Side-chain edits in a nanobody designed against VapD

The target is the endoribonuclease VapD from Nostocales, possibly a single domain of it: MYAISFDMDIESLKQSYGDPYNNAYGEIKKVLSSHGFTRQQGSVYFGNESVNAVTCVLAVQDLSRRLPWFPVSVRDIRMLRIEENNDLLPAVQANLPNP

The starting binder is a nanobody (VHH), numbered sequentially along the chain: QVQLVESGGGLVQAGDSLRLSCAASGRTDSNMELGWFRQAPGKERERVASIDTKDDSTDYADSVKGRFTISRDNAKRTLYLQMNTLKPEDTAVYYCAALNYDTELYWGQGTQVTVSS

Modelled complex:
Amino acid sequence: MYAISFDMDIESLKQSYGDPYNNAYGEIKKVLSSHGFTRQQGSVYFGNESVNAVTCVLAVQDLSRRLPWFPVSVRDIRMLRIEENNDLLPAVQANLPNP
Amino acid sequence: QVQLVESGGGLVQAGDSLRLSCAASGRTDSNMELGWFRQAPGKERERVASIDTKDDSTDYADSVKGRFTISRDNAKRTLYLQMNTLKPEDTAVYYCAALNYDTELYWGQGTQVTVSS
Repeated sequence: MYAISFDMDIESLKQSYGDPYNNAYGEIKKVLSSHGFTRQQGSVYFGNESVNAVTCVLAVQDLSRRLPWFPVSVRDIRMLRIEENNDLLPAVQANLPNP
Repeated sequence: QVQLVESGGGLVQAGDSLRLSCAASGRTDSNMELGWFRQAPGKERERVASIDTKDDSTDYADSVKGRFTISRDNAKRTLYLQMNTLKPEDTAVYYCAALNYDTELYWGQGTQVTVSS
């Protein structure tokens, strides 16, 4: 499974996208969703079973093409290959095994 | 730089087989992933099959699983797509793709596959 994680430079986003700059994230969601990504938390998106490394790159290129403010505003963007995705909520609940 | 040249496309009838080849030249030792994509008229380009170059693991679109097989020959720098039991919906331009570790993406020119009913 692949994921995309990104971080926006807020000052650049205010200047290039405008106000309210939070609407920019909705536009990013639309583009990534059309490439088979679903937002998990914040700016972390998981690809479905059809997504591979090439489709991650294509999705990012489409962001740049459709959203002219994206290239100047993105501070960091990563493609992550995820081998395991484990739920840590049980650990938060202090649910220890009985020795 | 990587240059990719596809071959093996053509006009066939439903149920037939075709084998596509993609010859690679240039710096092929830095590729992360190799794959085949296709684009039917009026549709978006879609993933067909891919090979991870680290462990040769393969992945297929659901629509081609069990019918298509991706493979490669590193000595010949050639990627293959064996297409069996072809259907009219497989009609598309097929593209070879190479993604390197610098996330540079290279495409071939495409080869037409037409499957008549």

All structures are modeled, and the effects on binding are computed estimates that have not been tested by experiment.

With L105T applied, binding to the target is predicted to be greatly reduced. Leu105, in the binder's CDR3, rests against Val54, Val57 and Leu58 on a target helix, and the variant has no reliable modeled position on the target. Threonine is shorter and carries a hydroxyl, so it probably covers this nonpolar patch poorly. The starting design remains the parent, the best design so far and the basis for further edits.

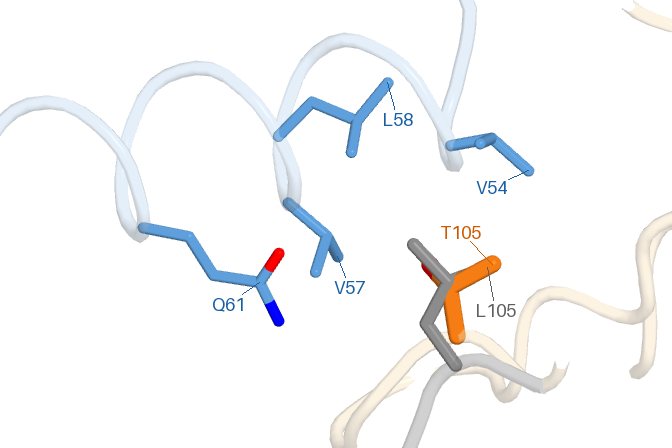
L105T laid onto the parent's pose, with the old side chain in gray, the new one in orange and target Val54, Val57, Leu58 and Gln61 in blue. Each close-up shows one of several predicted models, with close polar atoms joined by dashes; the text counts only contacts that most of the models share.

The expected effect of E33V+D52W, relative to the parent, is to weaken binding. The binder's Glu33, in CDR1, hydrogen-bonds to target Asn52 and the backbone of Ala53 and Val54, while its Asp52, in CDR2, forms a salt bridge with target Arg81. Neither replacement is acidic, and the variant cannot be placed with confidence. Lost polar contacts or the bulk of tryptophan could be responsible, and both edits are dropped.

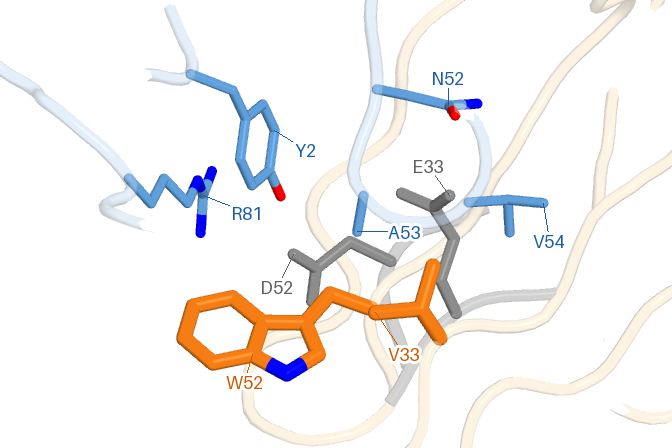
E33V+D52W beside target Tyr2, Asn52, Ala53, Val54 and Arg81.

Should S50N+L99Y be made, predicted recognition of the target deteriorates sharply. In the parent, Ser50 of CDR2 hydrogen-bonds to target Asn52, and Leu99 of CDR3 lies against target Ala53, Val54 and Val57. No dependable binding mode emerges for the variant. Tyrosine may be too large for the leucine's place, although the asparagine could also contribute. The parent is kept.

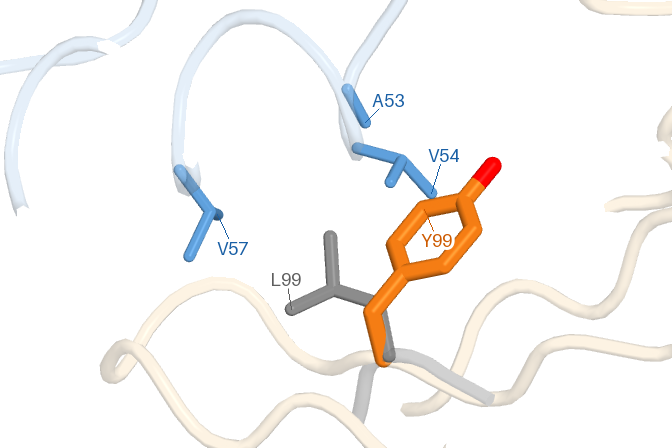
L99Y beside target Ala53, Val54 and Val57.

With K54S+D102S applied, modeled binding falls steeply and the binder's placement becomes uncertain. Neither Lys54 in CDR2 nor Asp102 in CDR3 touches the target consistently in the parent, so the contacts do not explain this loss. Neither edit is retained.

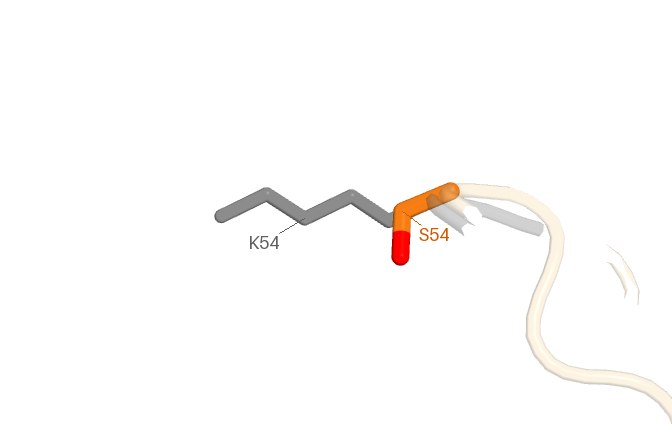
K54S, with no target residue near enough to be drawn.

What L99T does to predicted binding is to reduce it greatly. The binder's Leu99 meets target Ala53, Val54 and Val57, whereas the threonine variant settles into no trustworthy pose. This edit stands alone, and it suggests that a shorter, partly polar side chain cannot fill the space against the helix. Leucine stays.

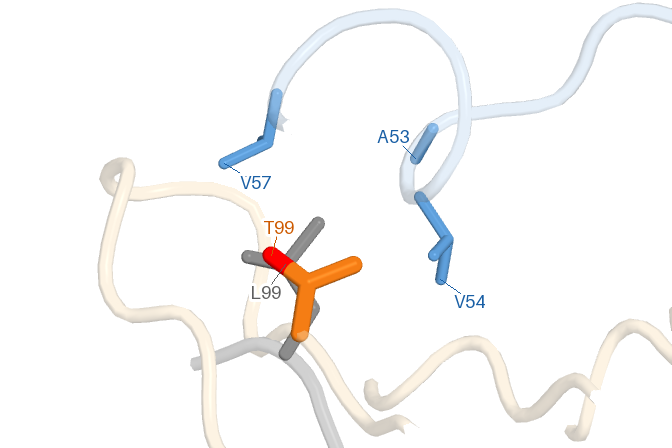
L99T beside target Ala53, Val54 and Val57.

Should E33L be made, recognition of the target is expected to continue essentially unaltered. Leucine at binder position 33 keeps the packing against target Asn52 and Ala53 but gives up the glutamate's hydrogen bonds. Those bonds therefore seem dispensable here, perhaps because nonpolar contact compensates for them. With no clear gain, the parent keeps Glu33.

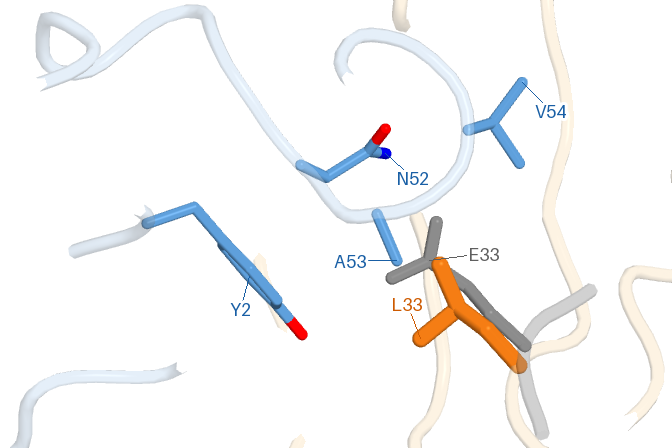
E33L beside target Tyr2, Asn52, Ala53 and Val54.

With D59E+L105I applied, computed binding is far weaker, and the complex is poorly defined. The binder's Asp59, in CDR2, only grazes target Glu49, while Leu105 sits on target Val54, Val57 and Leu58. Isoleucine is still nonpolar but, like threonine, branches close to the backbone, so shape may matter at position 105. The longer acid at position 59 could also be at fault, and both edits are discarded.

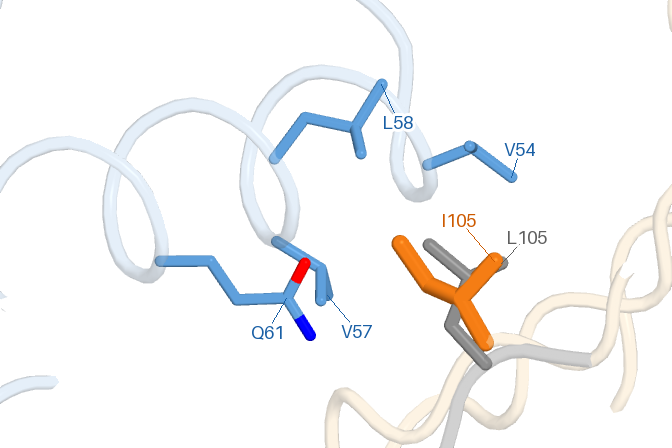
L105I laid onto the parent's pose, beside target Val54, Val57, Leu58 and Gln61.

The predicted effect of L99G+L105D is a large loss of binding. The two CDR3 leucines together cover target Ala53, Val54, Val57 and Leu58. Glycine removes one side chain and aspartate offers a charge to a hydrophobic surface, either of which could explain why no convincing complex forms. The parent is unchanged.

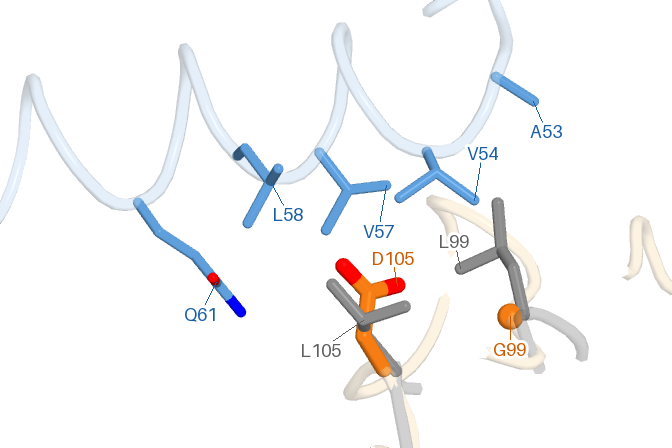
L99G+L105D laid onto the parent's pose, beside target Ala53, Val54, Val57, Leu58 and Gln61.

Should L99Q be made, modeled recognition deteriorates severely, leaving the binder's position unresolved. Glutamine is close to leucine in size, but the side chains of target Ala53, Val54 and Val57 offer its amide no hydrogen-bond partner. Sufficient length alone is apparently not enough at position 99, and the edit is set aside.

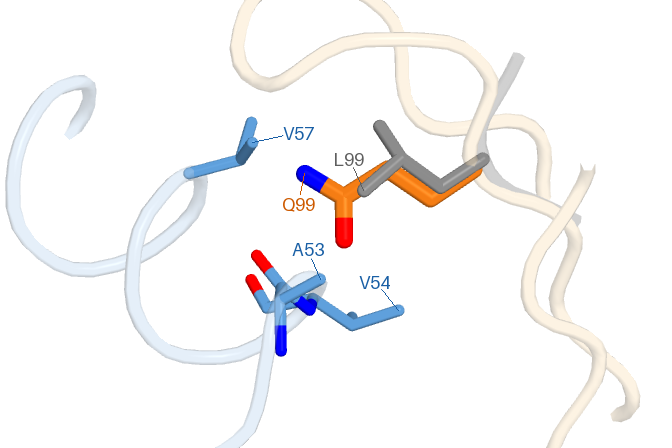
L99Q beside target Ala53, Val54 and Val57.

With E33F+D52H applied, binding is predicted to be enhanced. The binder's Phe33 trades the glutamate's hydrogen bonds for packing on target Asn52, Ala53 and Val54. Its His52 replaces the salt bridge to target Arg81 with a hydrogen bond and close packing, and binder Ser57 also gains a hydrogen bond to that arginine. These gains seem to outweigh some costs: binder Asp55 comes near the like-charged target Glu83, Leu99 leaves target Val54, and framework Trp107 leaves target Leu58. Neither edit can be credited alone, and the variant becomes the parent.

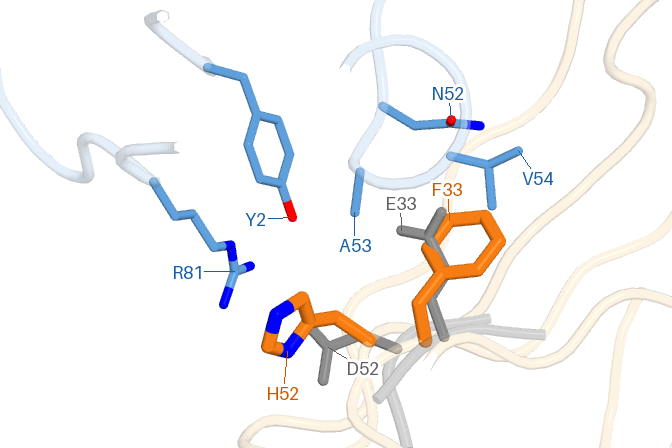
E33F+D52H beside target Tyr2, Asn52, Ala53, Val54 and Arg81.

What F33E+D102R does to expected binding, relative to this new parent, is to improve it greatly. The restored Glu33 hydrogen-bonds to target Asn52 and the backbone of Ala53. Elsewhere in the binder, framework Phe37 gains contact with target Thr55 and Leu58, Ser50 bonds to target Asn52, and Trp107 loses contact with target Val54. Arg102, like the aspartate before it, has no lasting contact with the target, so any contribution it makes is presumably indirect. The variant becomes the parent, and it differs from the start only by D52H+D102R, showing that the progress does not need Phe33.

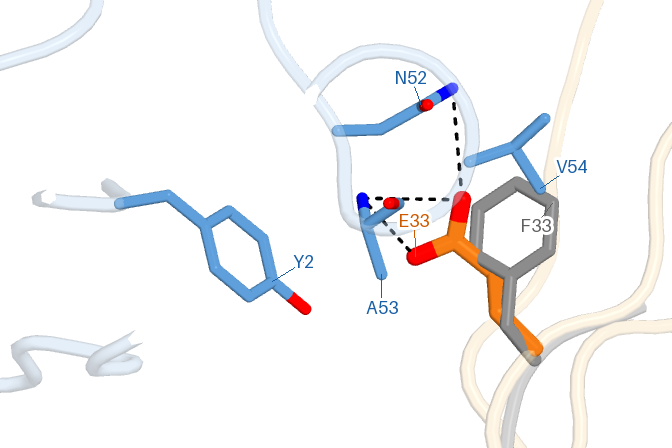
F33E beside target Tyr2, Asn52, Ala53 and Val54.

Should H52E+K54S be made, recognition is predicted to deteriorate. The binder's Glu52 keeps the histidine's packing on target Arg81 and adds packing and a hydrogen bond with target Tyr2. Ser54 hydrogen-bonds to Arg81, which the lysine only brushed. Framework Arg47 and Trp107 also gain contacts, but Phe37 loses target Leu58 and binder Ser50 loses its bond to target Asn52. New contacts in one place may thus come at the price of a poorer fit in another. The parent stands.

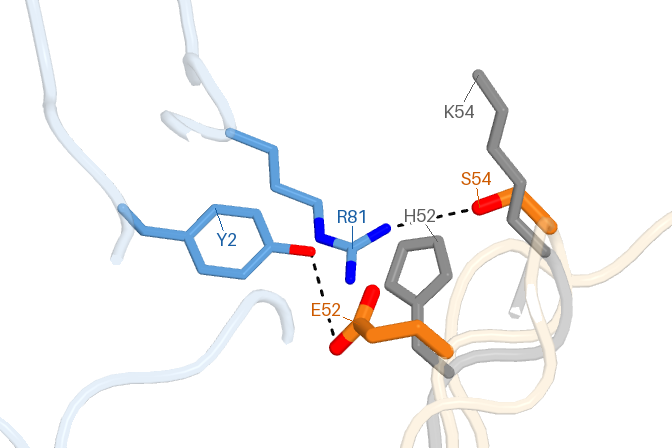
H52E+K54S beside target Tyr2 and Arg81.

With D55E+L99E applied, computed binding drops drastically, and no credible pose remains. In the parent, Asp55 of CDR2 forms a salt bridge with target Arg81, and Leu99 again covers target Ala53, Val54 and Val57. The first edit preserves charge, while the second brings an acid to nonpolar side chains. Given the earlier single edits at position 99, the second is the likelier cause. Neither is carried forward.

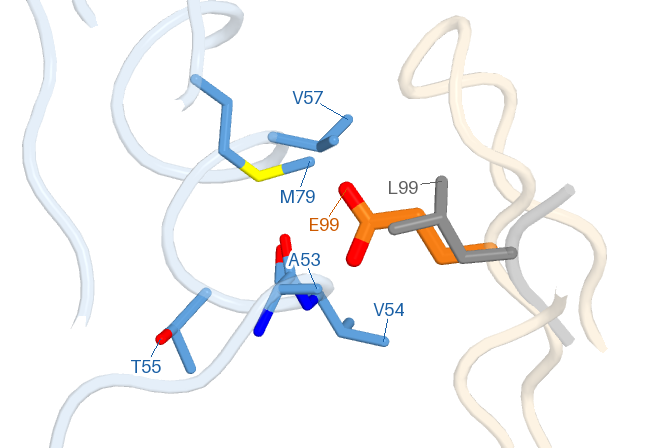
L99E laid onto the parent's pose, beside target Ala53, Val54, Thr55, Val57 and Met79.

The modeled effect of M32I+H52D is to weaken binding greatly. In CDR1, the binder's Met32 reaches Met79 on a target strand, a contact the shorter isoleucine does not maintain. Asp52 restores the salt bridge with target Arg81, and Trp107 regains target Val54, but Phe37 again loses target Leu58. The edits cannot be separated, although the salt bridge evidently does not offset the losses. Met32 and His52 are kept.

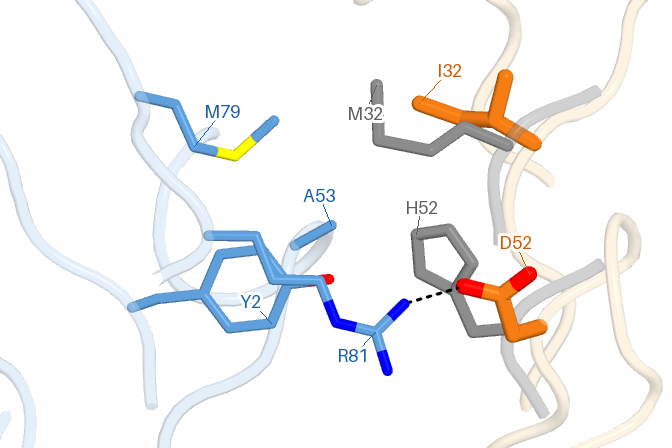
M32I+H52D beside target Tyr2, Ala53, Met79 and Arg81.

Should L99F be made, predicted recognition deteriorates sharply, and the model cannot place the binder reliably. Phenylalanine is hydrophobic, but its rigid ring probably does not fit where leucine meets target Ala53, Val54 and Val57. Together with the threonine and glutamine variants, this points to a site that selects for both shape and nonpolar character. The parent retains Leu99.

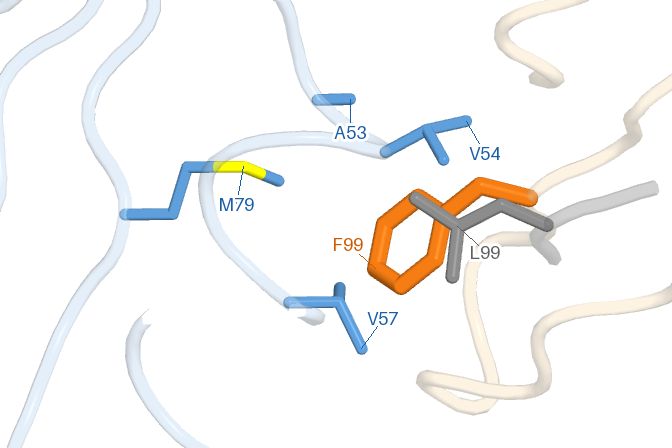
L99F beside target Ala53, Val54, Val57 and Met79.

With S50F applied, binding is expected to be enhanced. The binder's Ser50 hydrogen-bonds to target Asn52, whereas Phe50 packs against both Asn52 and Val54. Binder Glu33 gains contact with target Val54, Arg47 gains a hydrogen bond to target Ser50, and His52 gains one to target Tyr2, while Phe37 loses target Thr55. The ring probably extends the nonpolar cover around Val54 enough to repay the lost bond. This edit is carried forward.

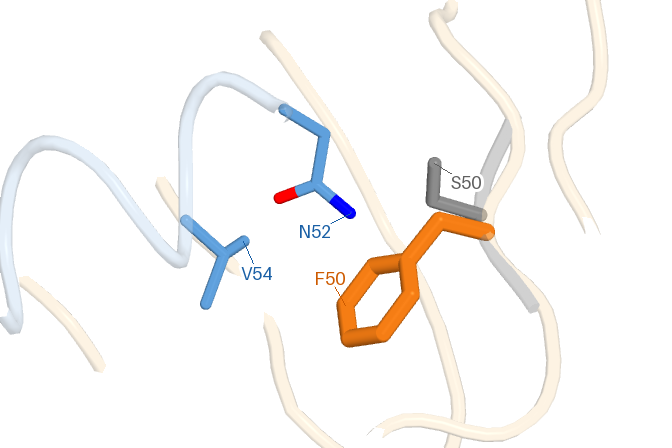
S50F beside target Asn52 and Val54.

The best design overall carries S50F+D52H+D102R. It has a confidently modeled interface and is predicted to bind far better than the starting design.

Its sequence is: QVQLVESGGGLVQAGDSLRLSCAASGRTDSNMELGWFRQAPGKERERVAFIHTKDDSTDYADSVKGRFTISRDNAKRTLYLQMNTLKPEDTAVYYCAALNYRTELYWGQGTQVTVSS

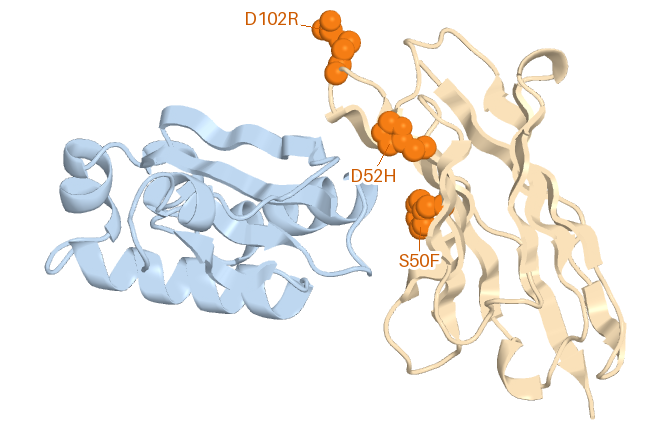
The whole final complex, with the target in pale blue, the binder in pale orange and the side chains that differ from the start as orange spheres.

The predictions favor a binder that closely covers the target's helical patch of Ala53, Val54, Val57 and Leu58. Leucines at binder positions 99 and 105 do this, supported by framework Phe37 and Trp107 and by an aromatic ring at position 50. Every variant replacing either leucine fares far worse, so polar, charged or beta-branched side chains are best avoided at both, as are aromatic rings at 99. Position 33, facing target Asn52 and Ala53, is more tolerant and accepts glutamate or leucine. Methionine at 32 appears worth keeping for its reach to target Met79.

Around this patch, the favored design sets His52 against target Tyr2 and Arg81, pairs Asp55 and Ser57 with Arg81, and hydrogen-bonds Arg47 to target Ser50 and Asp59 to target Asn52. Histidine seems preferable to an acid at binder position 52, though the evidence comes only from paired edits. Arg102 accompanies a large predicted gain, but its role remains unexplained. Added hydrogen bonds or salt bridges do not by themselves improve the predictions, particularly when nonpolar packing is lost along the way.